The target was a DNA polymerase beta-like N-terminal domain-containing protein from Zavarzinella.

Target sequence, possibly a single domain of the protein: MTNNDVARQLQHHARKLAEKYGNLYRIRAYRRAAHTILGLDRPVAELHKWELEVLPGIGDHLALAITHYARTGEWKTYEELTSADLAV

Starting nanobody (VHH), numbered sequentially along the chain: QVQLQESGGGLVQPGGSLRLSCAASGFTLSRYGMRWYRQAPGEEREFVAFIHSALDITNYADSVKGRFTISRDNGKNTLYLQMNSLKPEDTAVYFCVAARGGYGESWGQGTQVTVSS

Predicted complex (target, then binder):
Amino acid sequence: MTNNDVARQLQHHARKLAEKYGNLYRIRAYRRAAHTILGLDRPVAELHKWELEVLPGIGDHLALAITHYARTGEWKTYEELTSADLAV
Amino acid sequence: QVQLQESGGGLVQPGGSLRLSCAASGFTLSRYGMRWYRQAPGEEREFVAFIHSALDITNYADSVKGRFTISRDNGKNTLYLQMNSLKPEDTAVYFCVAARGGYGESWGQGTQVTVSS
């Protein structure tokens, strides 16, 4: 899972929200997060969730979603994640 | 095997200073986000300070901001916590924690800090 793959997934999700007239702040958050991921000098999979959540535009909920995606290749939003998904 | 060993704790008077060390073995400390946590008797562990592995970012709990400084010396593979203006409420066992990718965490055994009175 490359940082480009993660950024593309975030941009794809932002586009889906925009097509459904979703919340503008959530759309912007996904786009900002994609930009932040592309600016990293290391693979996002090497960063702990604690390191992601302090980055511009990411926060706690996106850090969980990105961590899950980087580990598993499965995209789930924070609201879709289960206890089993987060158990490692 | 990843191992962390804290040292530098002890008894100090209010207003005093201590520097805690956390020596890392089995890994390169600079590749990991590092945290200090503390736990007072009968209380839950409390976040103290964080230093990012990839960016020039540090964070502190409000209760220690301006008094404590997290840093590292990559040449010695060692994490530090400089504690100034110590207060009795800083009394706790202090733990260093290495944050690996995803949710991986390695904890040290802790070092006791006691601020008299």

All structures and outcomes below were predicted by computation and assessed at the binding interface; none was measured.

## Round 1

S53R put a long, positively charged side chain in place of a small polar one in CDR2. The starting design had no reliable binding mode, so the serine had no known partners. The variant was expected to be a weaker binder and was dropped. It could not be placed reliably either, which left the cause unknown.

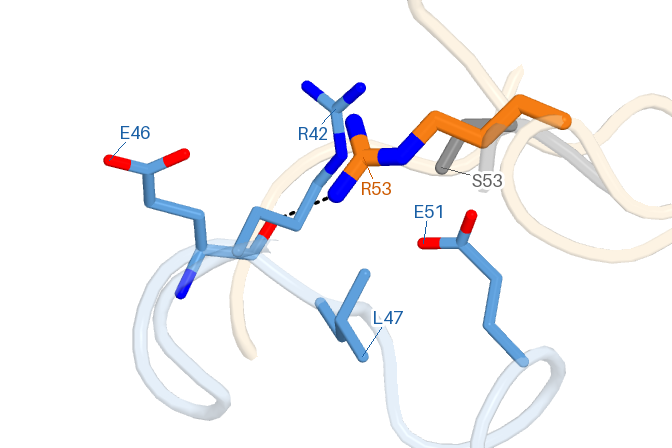
Binder mutation S53R with target R42, E46, L47 and E51, the old side chain shown in gray, the new one in orange and target residues in blue. Each close-up shows one of several predicted models, with close polar atoms joined by dashes; some don't hold up in repeat predictions, and the text doesn't count them.

## Round 2

S53D gave the same serine's position a negative charge. The modelled interface deteriorated, and the starting sequence remained the working design. Neither charge had helped here, but with the placement still uncertain, no contact could be blamed.

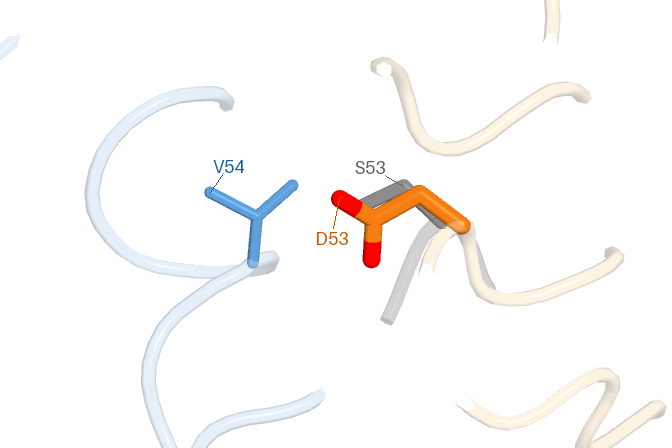
Binder mutation S53D with target V54, the earlier binder superimposed on the variant's pose.

## Round 3

A99F replaced a CDR3 alanine, whose contacts were likewise undefined, with a large aromatic residue. A weaker binder was predicted, and the alanine stayed. The model was too uncertain to show whether the ring was accommodated.

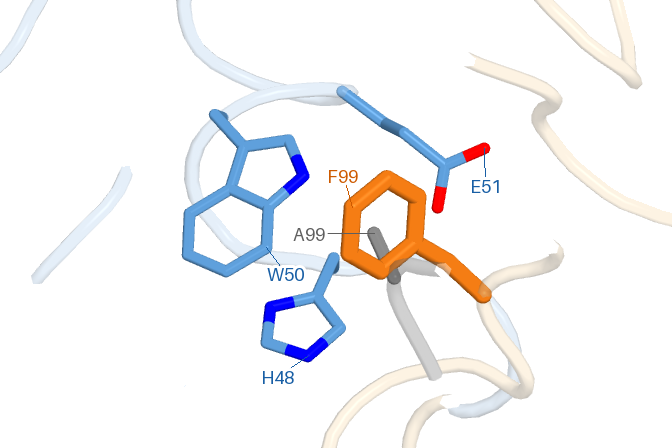
Binder mutation A99F with target H48, W50 and E51.

## Round 4

S53D/Y103F paired the CDR2 aspartate with removal of a tyrosine hydroxyl in CDR3. Neither original residue had established contacts. The pair was set aside because the modelled interface deteriorated. No dependable pose emerged, and since S53D had already been unfavorable alone, the result said little about Y103F.

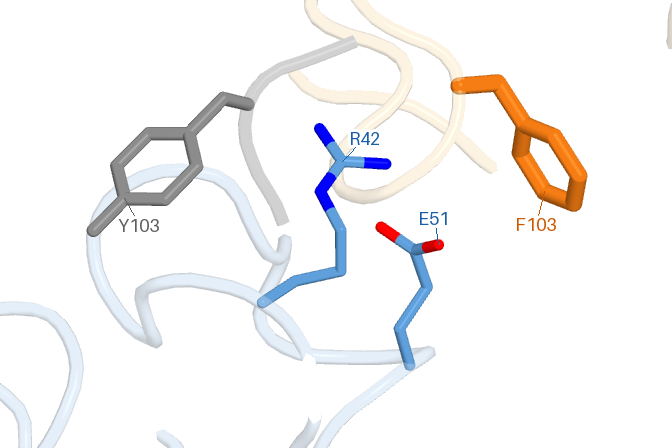
Binder mutation Y103F with target R42 and E51, the earlier binder superimposed on the variant's pose.

## Round 5

R35N/R100Q exchanged arginines in CDR1 and CDR3 for neutral amides, again at positions with no assignable partners. This variant was expected to bind more weakly than the starting design and was not kept. Its position on the target remained unresolved, and the effects of the two mutations could not be separated.

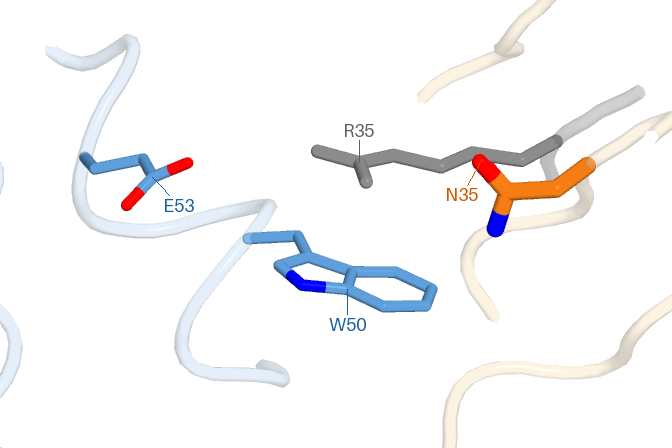
Binder mutation R35N with target W50 and E53.

## Round 6

Y32R/Y103F replaced two tyrosines of undefined contacts, one in CDR1 with arginine and one in CDR3 with phenylalanine. The modelled interface improved, and the double mutant became the working design.

The nanobody now had a defined pose. Binder F103 packed against target K49, L64, T67, R71, L86 and V88, and its backbone hydrogen-bonded to target H48. Leucine, valine and the aliphatic stems of lysine and arginine plausibly suited a nonpolar ring. Binder R32 made no persistent contact with the target, but it could have acted indirectly, and neither mutation was tested alone.

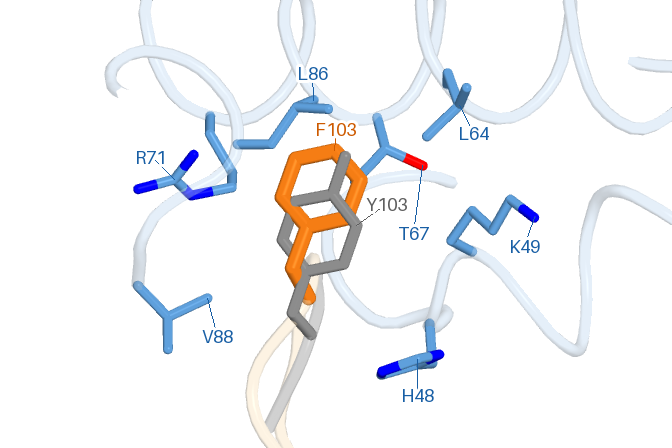
Binder mutation Y103F with target H48, K49, L64, T67, R71, L86 and V88.

## Round 7

G104S added a small side chain to a CDR3 glycine whose backbone hydrogen-bonded to target H48. The result was expected to be a weaker binder, so glycine was retained.

The serine kept that bond, but binder G102 and F103 lost their backbone bonds to target H48, and binder H52 lost its hydrogen bond to target E51. Glycine tolerates tight spaces and unusual backbone angles, so even a small addition may have shifted the loop.

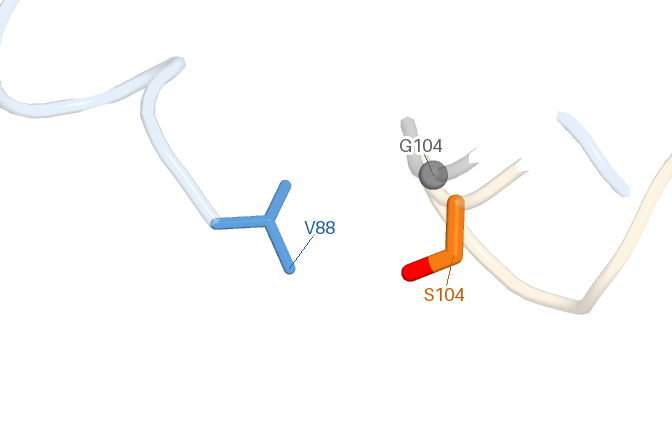
Binder mutation G104S with target V88.

## Round 8

E105Q neutralized a CDR3 glutamate that packed against target W50, with little change in shape. The modelled interface deteriorated, leaving the working design as it was. The variant no longer docked convincingly. Packing alone did not explain this, since glutamine could in principle make a similar contact; the charge may have had an indirect role.

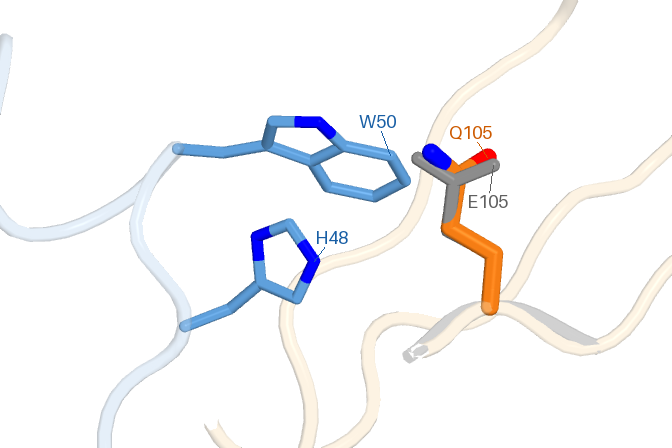
Binder mutation E105Q with target H48 and W50, the variant superimposed on the earlier design's pose.

## Round 9

E105D kept the charge of the glutamate lying against target W50 but shortened it by one methylene. The variant was expected to be a much weaker binder and was discarded. It too lacked a reliable pose. Together with round 8, this suggested that both the reach and the carboxylate of glutamate mattered.

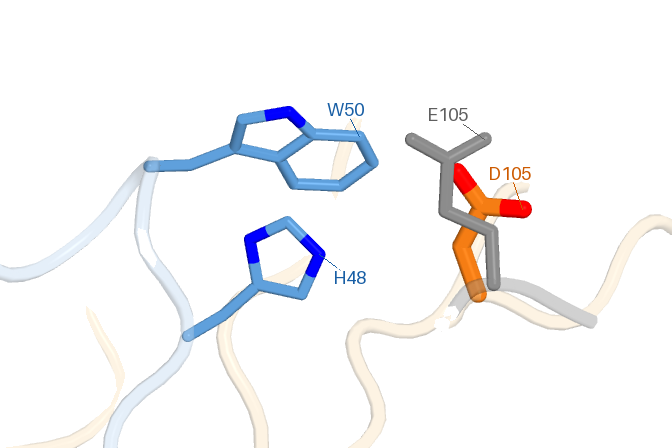
Binder mutation E105D with target H48 and W50.

## Round 10

F103H substituted a smaller, polar ring for the phenylalanine that packed against target K49, L64, T67, R71, L86 and V88. Predicted binding weakened, and phenylalanine stayed.

Histidine preserved the backbone bond to target H48 and the packing on K49, T67 and L86, and it added a hydrogen bond to T67. It no longer reached target L64, R71 or V88. The new polar bond apparently did not make up for the lost packing.

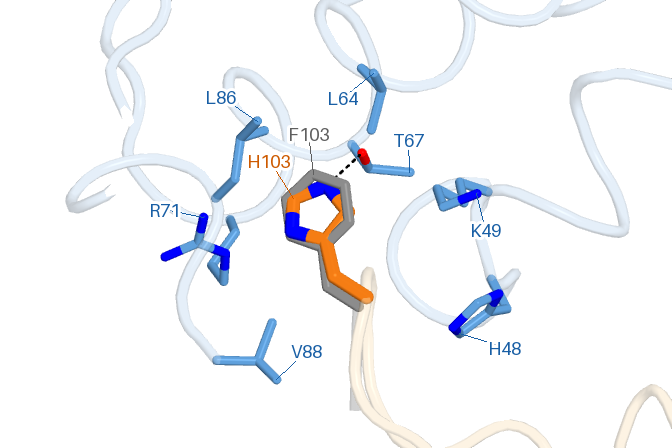
Binder mutation F103H with target H48, K49, L64, T67, R71, L86 and V88.

## Round 11

A54F enlarged a CDR2 alanine that only grazed target R42 and E51. The variant was expected to be a stronger binder, and the mutation joined the working design.

The new ring packed against target loop residues R42 and L47. An aromatic face can lie along both arginine and leucine, and it probably covered surface that alanine was too short to reach. The gain came despite the loss of a salt bridge between binder R31 and target E46 and of a hydrogen bond between binder S53 and target R42.

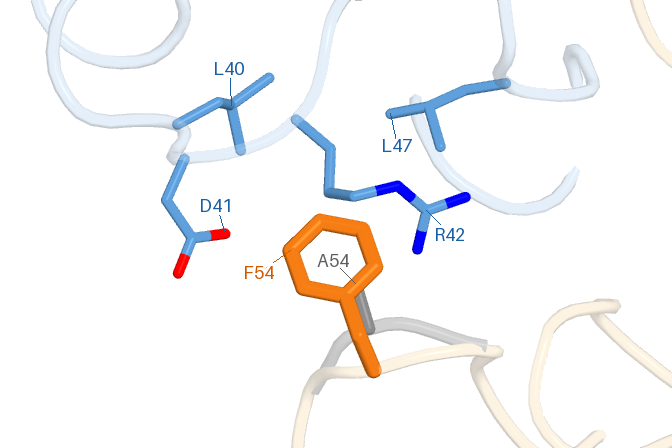
Binder mutation A54F with target L40, D41, R42 and L47.

## Round 12

R35D reversed the charge of a CDR1 arginine that packed on target W50 and formed a salt bridge with target E53. The modelled interface deteriorated sharply, and the mutation was rejected. No trustworthy pose remained. Aspartate would be likely to repel the target glutamate and would offer little surface to the tryptophan.

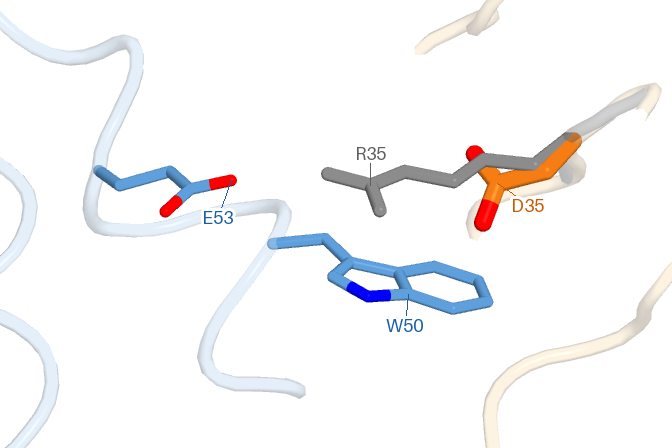
Binder mutation R35D with target W50 and E53, the variant superimposed on the earlier design's pose.

## Round 13

R35H placed histidine at the same position, where arginine engaged target W50 and E53. A far weaker binder was predicted, so arginine was kept. The binding mode again became uncertain. Because histidine is shorter and mostly uncharged, repulsion could not explain both substitutions; the position more likely needed arginine's length and positive charge.

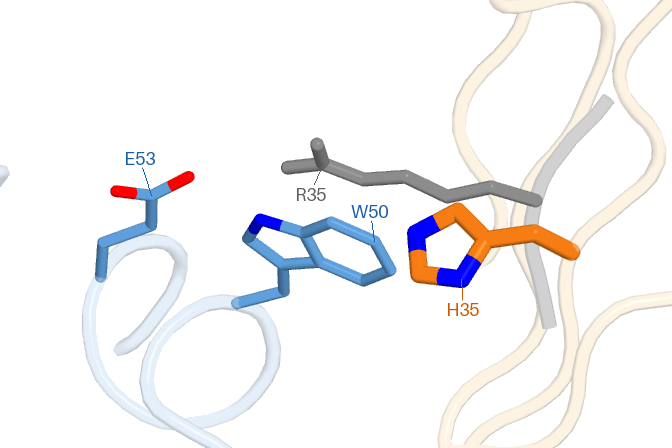
Binder mutation R35H with target W50 and E53.

## Round 14

F103D introduced a short acid in place of the ring, which in the current working design packed against target K49, L64, T67 and L86 while its backbone bonded to H48. The modelled interface deteriorated severely, and the change was not carried forward.

The variant could not be positioned with confidence. Although the target had basic residues nearby, the order of phenylalanine, then histidine, then aspartate suggested that this site rewarded nonpolar bulk over polar interactions.

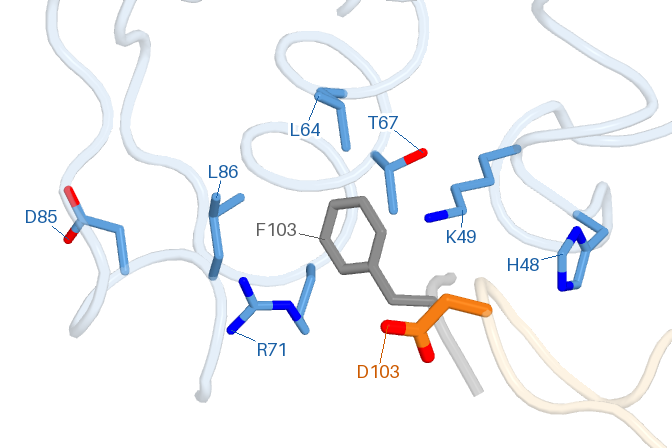
Binder mutation F103D with target H48, K49, L64, T67, R71, D85 and L86.

## Round 15

G104L put a branched hydrophobic residue at the glycine whose backbone bonded to target H48. This variant was expected to be a much weaker binder, and the working design did not change. Its pose was no longer well defined. Serine had been costly here and leucine more so, consistent with a position that had little room for any side chain.

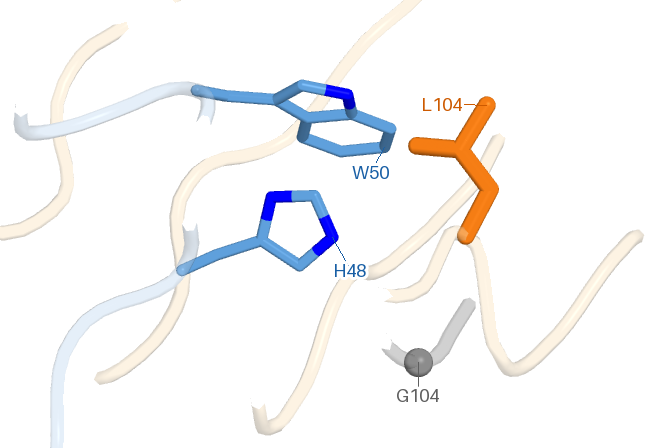
Binder mutation G104L with target H48 and W50, the variant superimposed on the earlier design's pose.

## Round 16

A99G removed the methyl group of a CDR3 alanine that packed against target H48 and W50. The modelled interface improved, and the mutation was adopted.

Glycine made only marginal contact with those residues, so the benefit seemed to arise elsewhere. Binder R31 regained its salt bridge with target E46, and the backbone of binder G33 gained a hydrogen bond to target E51, although binder G102 lost its backbone bond to target H48. Less bulk or more flexibility may have let CDR1 settle against the target. The unfavorable A99F of round 3 fitted this reading, though it was tested in a different background.

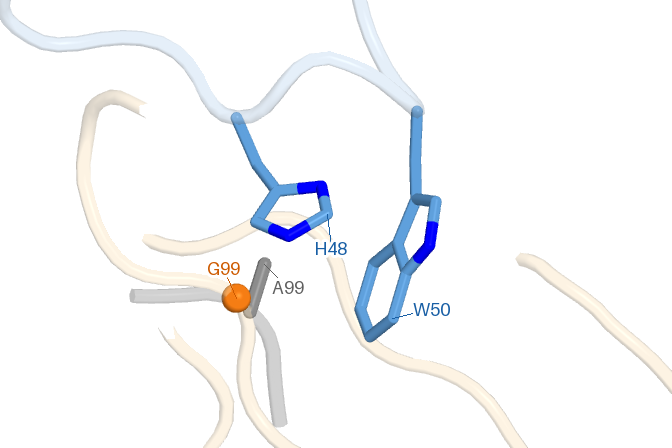
Binder mutation A99G with target H48 and W50.

## Final design

The best design carried Y32R/A54F/A99G/Y103F. It was expected to be a far stronger binder than the starting nanobody, and its interface was predicted with moderate confidence.

Final sequence: QVQLQESGGGLVQPGGSLRLSCAASGFTLSRRGMRWYRQAPGEEREFVAFIHSFLDITNYADSVKGRFTISRDNGKNTLYLQMNSLKPEDTAVYFCVAGRGGFGESWGQGTQVTVSS

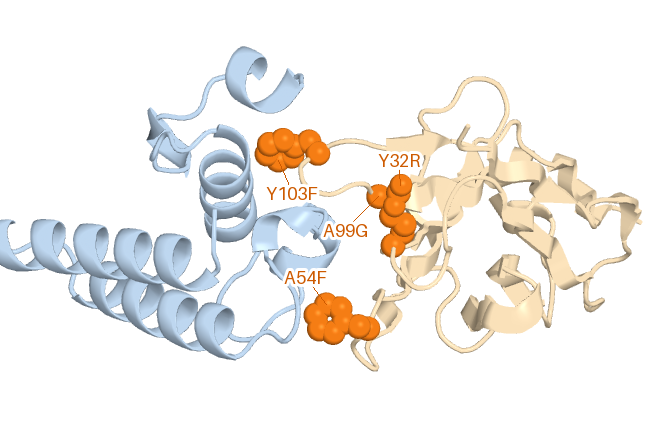
The final complex, with the target in pale blue, the binder in pale orange and the side chains that differ from the start as orange spheres.

## What the predictions favored

The predictions favored a binder built around the target stretch from L47 to V54, with an aromatic ring on either side. Binder F103 packed against target K49, L64, T67, R71 and L86, and binder F54 covered target R42 and L47. Target W50 was contacted by binder R35, F50, V97 and E105. Of these, position 35 favored a long, positive side chain able to pair with target E53, and position 105 favored glutamate over both of its close relatives.

Hydrogen bonds held the loops against this stretch. The backbone of binder G102 bonded to the backbones of target L47 and K49, while the backbones of binder F103 and G104 bonded to target H48. Glycine was preferred at binder positions 99 and 104. Target E51 was engaged by binder G33, H52 and S53, and target E46 by binder R31, although that arginine also lay close to the like charge of target R42.

The changes to avoid, according to the models, were polar or acidic residues at binder position 103, added bulk at 99 or 104, and shortening or neutralizing the side chains at 35 and 105. Charge at binder position 53 was also disfavored, though it was tested only before a reliable pose existed.